Biochemist: The site on this DUF86 domain-containing protein from Candidatus Methanollivieraceae mixes greasy side chains with lysine, arginine and histidine. How does a 92-residue minibinder cover the hydrocarbon while accommodating those polar neighbours?

The target is: MNELTRALVEALQKDLGFLAKGVIAHSCEEIEKNDSNLKKEDLPILFDHVEKRIAFIKDEITARRIVGQLSDRFG

The starting binder is: NSEEELSEEEIRRRIRELIDEVIEEIKEKIKAALNKGLIPKEDVKEIMDAIKVVERRQNGPEVGEALWLLKVIYERVVELLEEAEEKAKEEQ

Predicted starting complex, target first:
Amino acid sequence: MNELTRALVEALQKDLGFLAKGVIAHSCEEIEKNDSNLKKEDLPILFDHVEKRIAFIKDEITARRIVGQLSDRFG
Amino acid sequence: NSEEELSEEEIRRRIRELIDEVIEEIKEKIKAALNKGLIPKEDVKEIMDAIKVVERRQNGPEVGEALWLLKVIYERVVELLEEAEEKAKEEQ
């Protein structure tokens, strides 16, 4: 897992707990990436997928808040 | 052969049966691990809360997403149990 991916998983830990790693890994796969080749340029499209996964787990409002916080931190 | 004639309702029903079986397997694994002191109650609560999301969603139109979430839960449970077993071996 590269440094960027590890930082994303750690940032989601407080909101998603043990699901954070799975959400990031699955979202990477959806954009034809993995946890070793994800780049900063991939983040806008990755976050669309992450938001959808969090919305399923929690709700749309919470998903938008969490992804907004990610965008502020990693943007 | 009548595979193409299975209704969407029947396919969803079969997926829900699979989901129920996997959920029961996860619960049995966690119960055994908790009884052996291999994982803390806090981890069990997180896992059970995630399973409740699957249980709420599997009867709706998003059964495929429920299966995806269950896969994530299952993979994490396996990882936690492997980590717990490795830690126990180090303590001997």

Structural biologist: All structures and binding effects here are computed, not measured. The binder's second and third helices cover the site, with contacts clustered around target Phe18 and Phe56.

Biochemist: Taking that as the working design, how would you describe the impact of E46N with V53A?

Structural biologist: Negative, the prediction says. On the binder's second helix, Glu46 rests against target Phe18, while Val53 grazes target Phe56 and Ile57. Shortening both may remove useful packing, but the variant has no reliable pose to inspect.

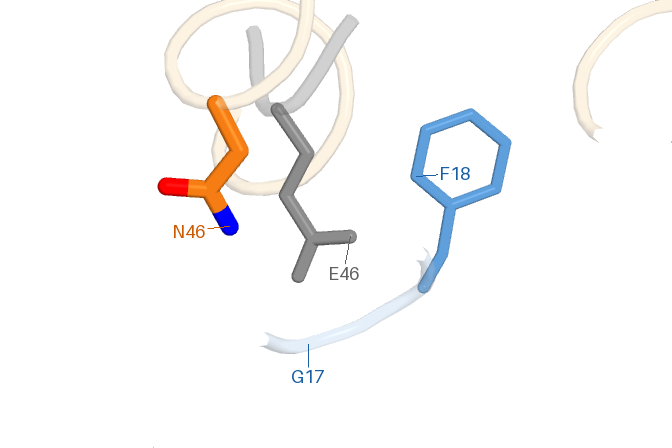
E46N beside target Gly17 and Phe18, with the old side chain gray, the new one orange and target residues blue. In every panel, a dashed line is a polar contact in that particular model; the discussion ignores those that don't recur across predictions.

Biochemist: Is the interaction likely to be reinforced by E65M with W68L?

Structural biologist: No, it is predicted to be undermined. On the third helix, Glu65 touches target Phe56, while Trp68 spans target Val23, His26, Arg53, Phe56 and Ile57 and hydrogen-bonds to that histidine. No dependable pose emerges. Leucine may cover too little of the ring's footprint, though either substitution could contribute.

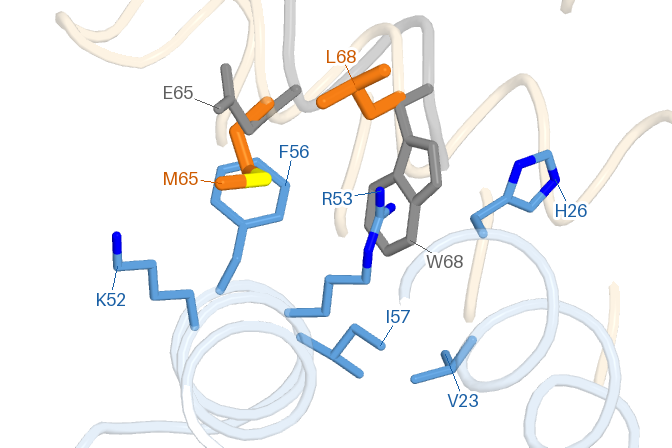
W68L and E65M among target Val23, His26, Arg53, Phe56 and Ile57.

Biochemist: Is W68T with L69Y neutral for binding?

Structural biologist: No, it's modelled as strongly detrimental. Binder Leu69 nestles against target Leu19, Phe56 and Ile57. Tyrosine could crowd that spot while threonine strips away the neighbouring ring, but the new contacts are uncertain.

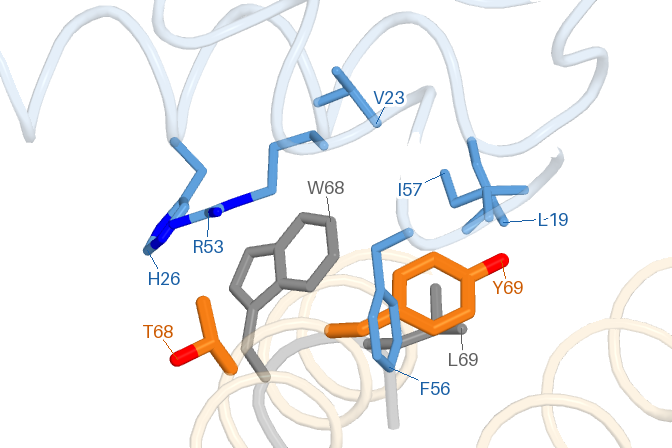
W68T and L69Y with target Leu19, His26, Phe56 and Ile57.

Biochemist: Summarise the binding consequence of E65I with R76Q.

Structural biologist: Greatly reduced predicted binding. Binder Glu65 and Arg76 lean on target Phe56 and Phe18 respectively, so this pair alters the third helix at both rings. Without a trustworthy pose, the contacts don't explain the drop.

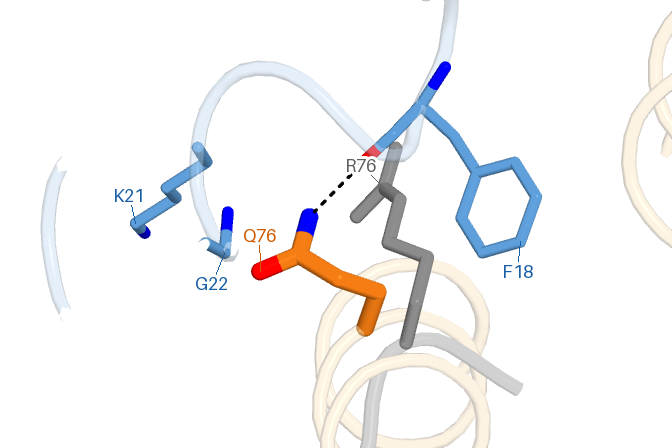
R76Q near target Phe18, Lys21 and Gly22.

Biochemist: What impact does R76V with E79Y have?

Structural biologist: Negligible, by prediction. Val76 keeps the arginine's contact with target Phe18. Further along the helix, Tyr79 gives up glutamate's salt bridge to target Lys21 and finds no lasting partner, suggesting the bridge is dispensable. The working design remains the starting sequence.

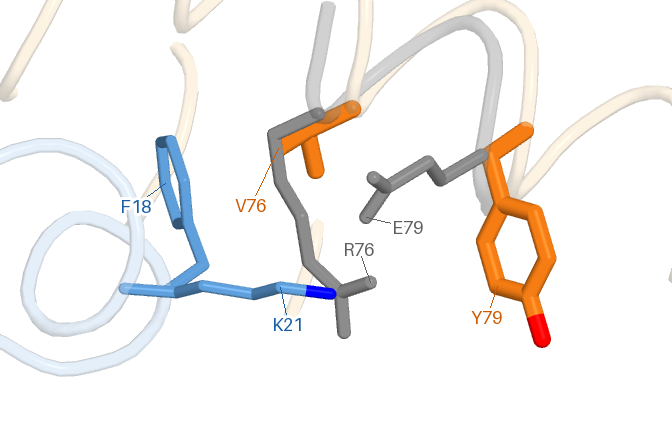
R76V and E79Y beside target Phe18 and Lys21.

Biochemist: Is A50M likely to reinforce the interaction?

Structural biologist: No, it is expected to undermine it severely. Ala50, on the second helix, puts its methyl against target Phe18. Methionine yields no convincing pose, perhaps because there is little room there.

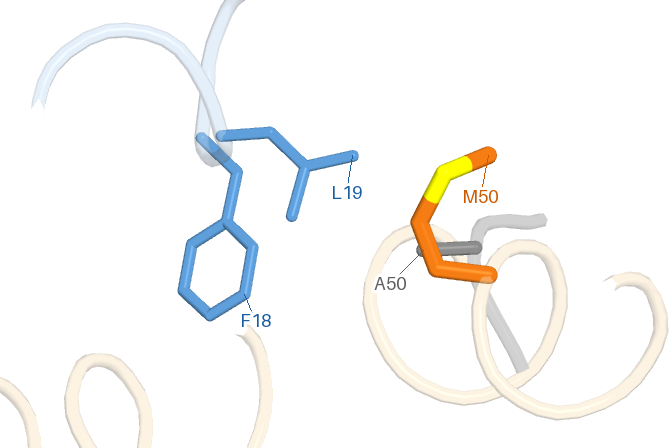
A50M next to target Phe18 and Leu19.

Biochemist: Is L69N a neutral change?

Structural biologist: No, it's computed to be very detrimental. An amide replaces the leucine facing target Leu19, Phe56 and Ile57. Its placement is unclear, but shedding water to sit among hydrocarbons is probably costly.

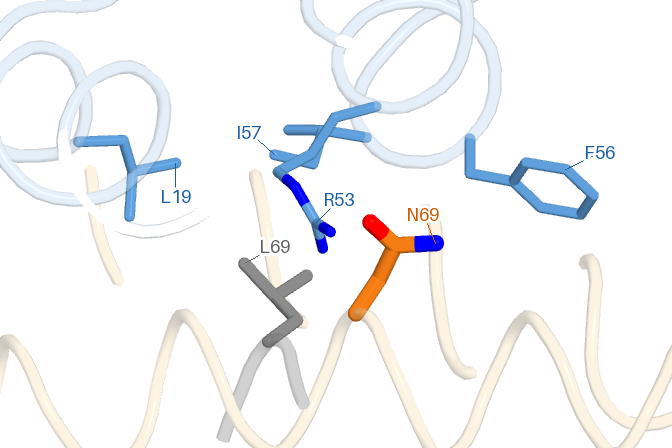
L69N among target Leu19, Arg53, Phe56 and Ile57.

Biochemist: Sum up R57L with E65G.

Structural biologist: Reduced binding in the model, with no settled pose. Arg57, on the second helix, lies against target Phe56 and hydrogen-bonds to its backbone. Leucine's side chain cannot make that bond, while glycine removes a side chain touching the same ring and may loosen the third helix.

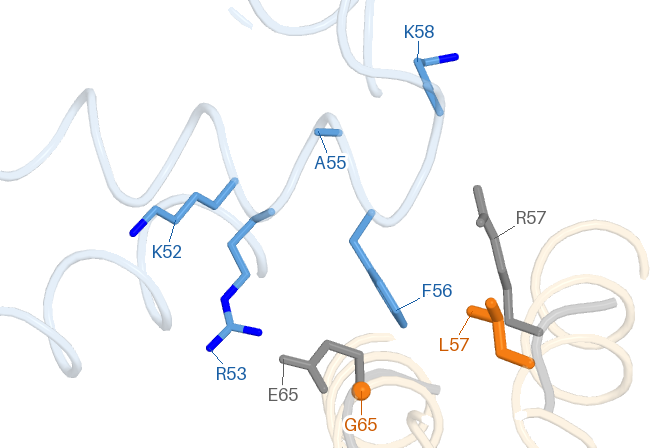
R57L and E65G near target Arg53, Ala55, Phe56 and Lys58.

Biochemist: How would you describe the impact of R57L with W68Q?

Structural biologist: Strongly negative, as predicted. The binder trades arginine's hydrogen-bond donors for hydrocarbon, and the broad ring between target Val23 and Ile57 for a flexible amide. Both losses could matter, and the variant cannot be placed reliably.

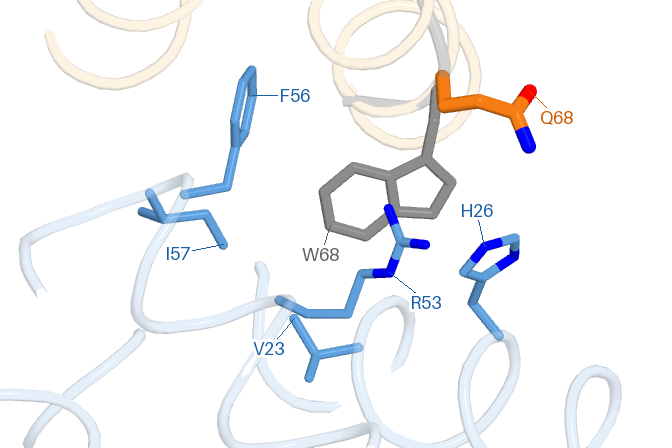
W68Q laid onto the earlier design's pose, with target Val23, His26, Arg53, Phe56 and Ile57.

Biochemist: Would L69K with I73V reinforce the interaction?

Structural biologist: No, predicted binding falls sharply, and the pose is uncertain. Lysine brings charge to the position facing target Leu19, Phe56 and Ile57, while valine trims binder Ile73, which touches target Phe18. A penalty for burying that charge would fit L69N, though it isn't isolated here.

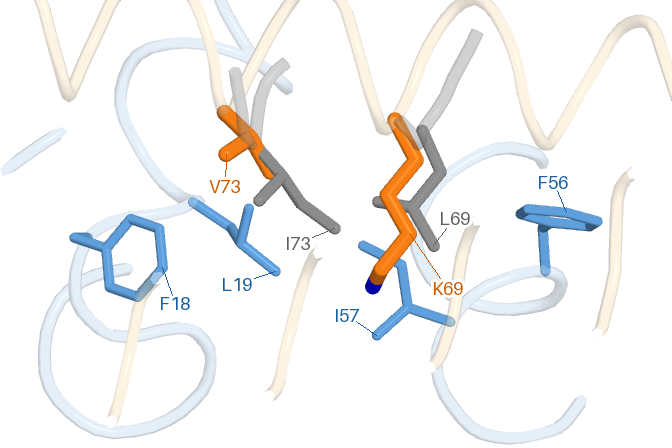
L69K and I73V with target Phe18, Leu19, Phe56 and Ile57.

Biochemist: Is R57N with W68F neutral as far as binding goes?

Structural biologist: Yes, about neutral in the prediction. Asn57 still touches target Phe56 but loses the backbone bond, and Phe68 keeps only packing against target His26. Binder Val53 now meets target Phe56, which may compensate. Neither substitution is kept at this step.

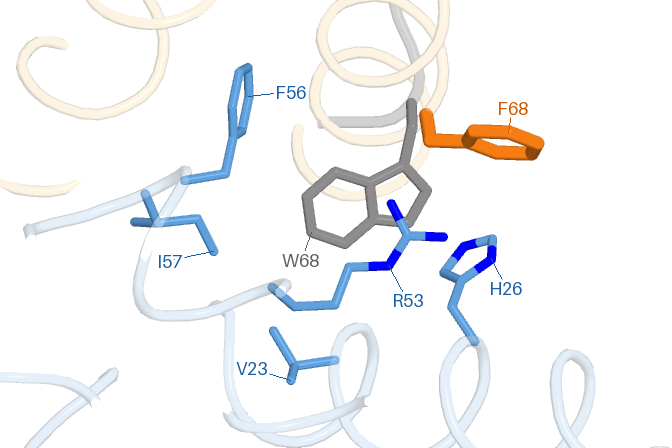
W68F among target Val23, His26, Arg53, Phe56 and Ile57.

Biochemist: Summarise the consequence of E46L.

Structural biologist: Essentially unaltered computed binding, so it isn't adopted. Leucine meets target Phe18 as glutamate does, but binder Ala50 and Ile73 lose that ring, and Arg57 loses its backbone bond. Binder Val53 gains target Phe56, so the changes may offset one another.

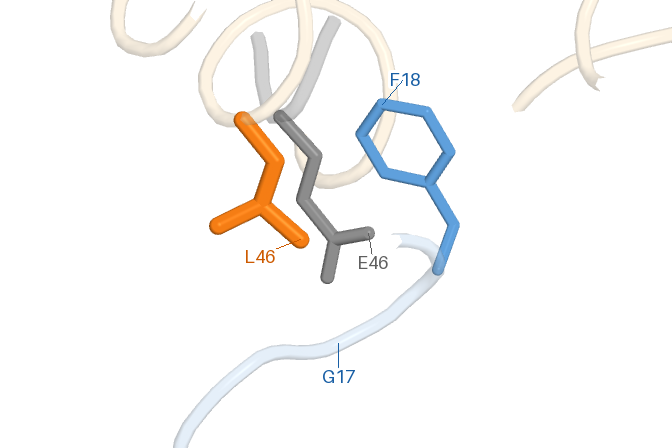
E46L beside target Gly17 and Phe18.

Biochemist: And the impact of E46L with R57Y?

Structural biologist: Negligible, according to the model. Leu46 again touches target Phe18 while binder Ala50 and Ile73 let go. Tyr57 lacks the backbone bond but lies against target Phe56, joined by binder Val53, so packing may stand in for it. The working design is unchanged.

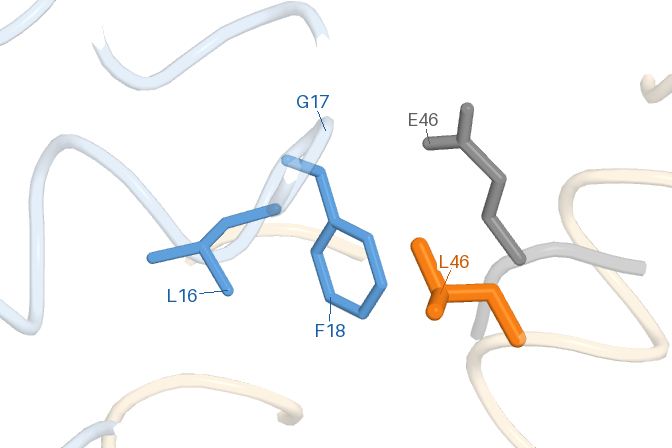
E46L with target Leu16, Gly17 and Phe18.

Biochemist: Is the interaction likely to be reinforced by E65L?

Structural biologist: Yes, the predicted gain is large, and it enters the working design. Leu65 keeps target Phe56 and adds target Arg53. Binder Arg57 gains a hydrogen bond to the backbone of target Ala55, and binder Val72 reaches target Phe18, although Leu69 loses target Ile57.

Leucine plausibly suits the ring and arginine's hydrocarbon stem better than a carboxylate does. Methionine and isoleucine are greasy too, so their poorer results may reflect shape or their accompanying substitutions.

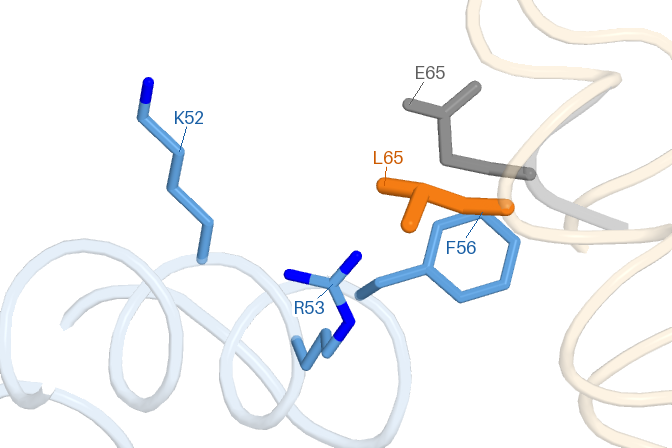
E65L near target Lys52, Arg53 and Phe56.

Biochemist: On that background, is W68F with R76H neutral?

Structural biologist: No, it's predicted to be beneficial, and both carry forward. Phe68 retains target Val23, His26, Arg53 and Ile57, giving up Gly22, while His76 takes over arginine's contact with target Phe18. Binder Leu69 regains target Ile57, Lys71 meets target His26, and Val72 shifts from target Phe18 to Leu19. Target Phe18 also loses binder Ile47 and a backbone hydrogen bond from binder Glu46.

The smaller ring at 68 may let the third helix settle differently, but the credit belongs to the pair.

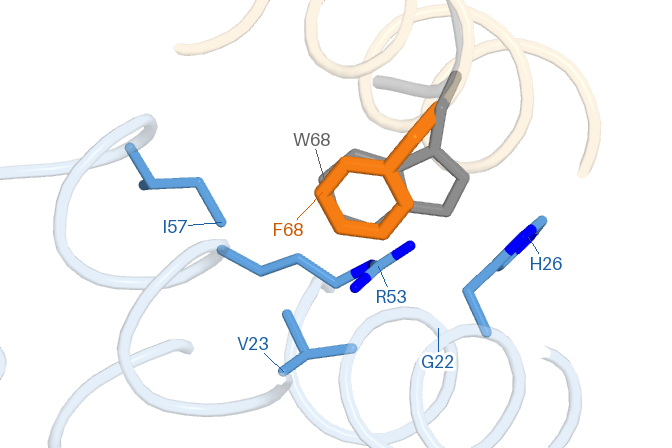
W68F with target Gly22, Val23, His26, Arg53 and Ile57.

Biochemist: Summarise the binding consequence of R57M.

Structural biologist: Much reduced predicted binding, so arginine stays. In the working design, Arg57 hydrogen-bonds to the backbone of target Ala55, Phe56 and Lys58. Methionine keeps only the packing against Phe56, while binder Phe68 loses target Val23 and Leu69 loses target Phe56. Asparagine and tyrosine may be tolerated in the earlier pairs because arginine has less hydrogen bonding to lose in the starting design.

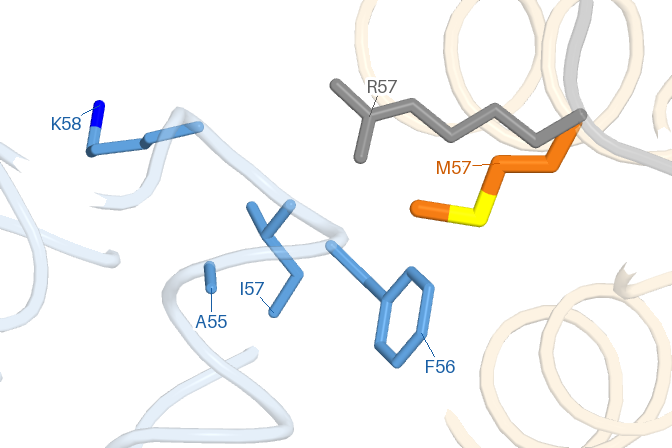
R57M beside target Ala55, Phe56, Ile57 and Lys58.

Biochemist: Which design comes out best overall?

Structural biologist: The one carrying E65L, W68F and R76H, with a confidently modelled interface and far better predicted binding than the start.

Its sequence is: NSEEELSEEEIRRRIRELIDEVIEEIKEKIKAALNKGLIPKEDVKEIMDAIKVVERRQNGPEVGLALFLLKVIYEHVVELLEEAEEKAKEEQ

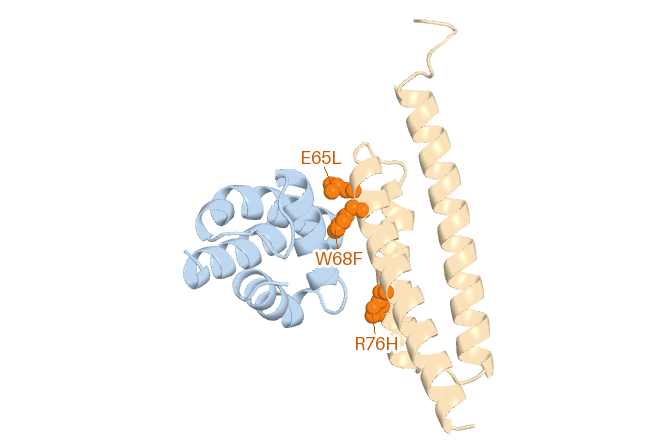
The whole final complex, with the target pale blue, the binder pale orange and side chains that differ from the start as orange spheres.

Biochemist: What does this target want from a binder?

Structural biologist: The predictions favor a hydrophobic centre on the binder's third helix: leucine at 65 against target Lys52, Arg53 and Phe56, an aromatic ring at 68 by target His26, and leucine at 69 against target Leu19, Phe56 and Ile57. Alongside these, they favor arginine at 57 to hydrogen-bond to the target backbone.

Around target Phe18, they favor a small alanine at binder position 50 and allow some variety at 46 and 76, with His76 helpful as part of the pair with Phe68. They argue against bulk at 50, polar or charged residues at 69 and methionine at 57, and, on evidence from paired substitutions only, against giving up the ring at 68.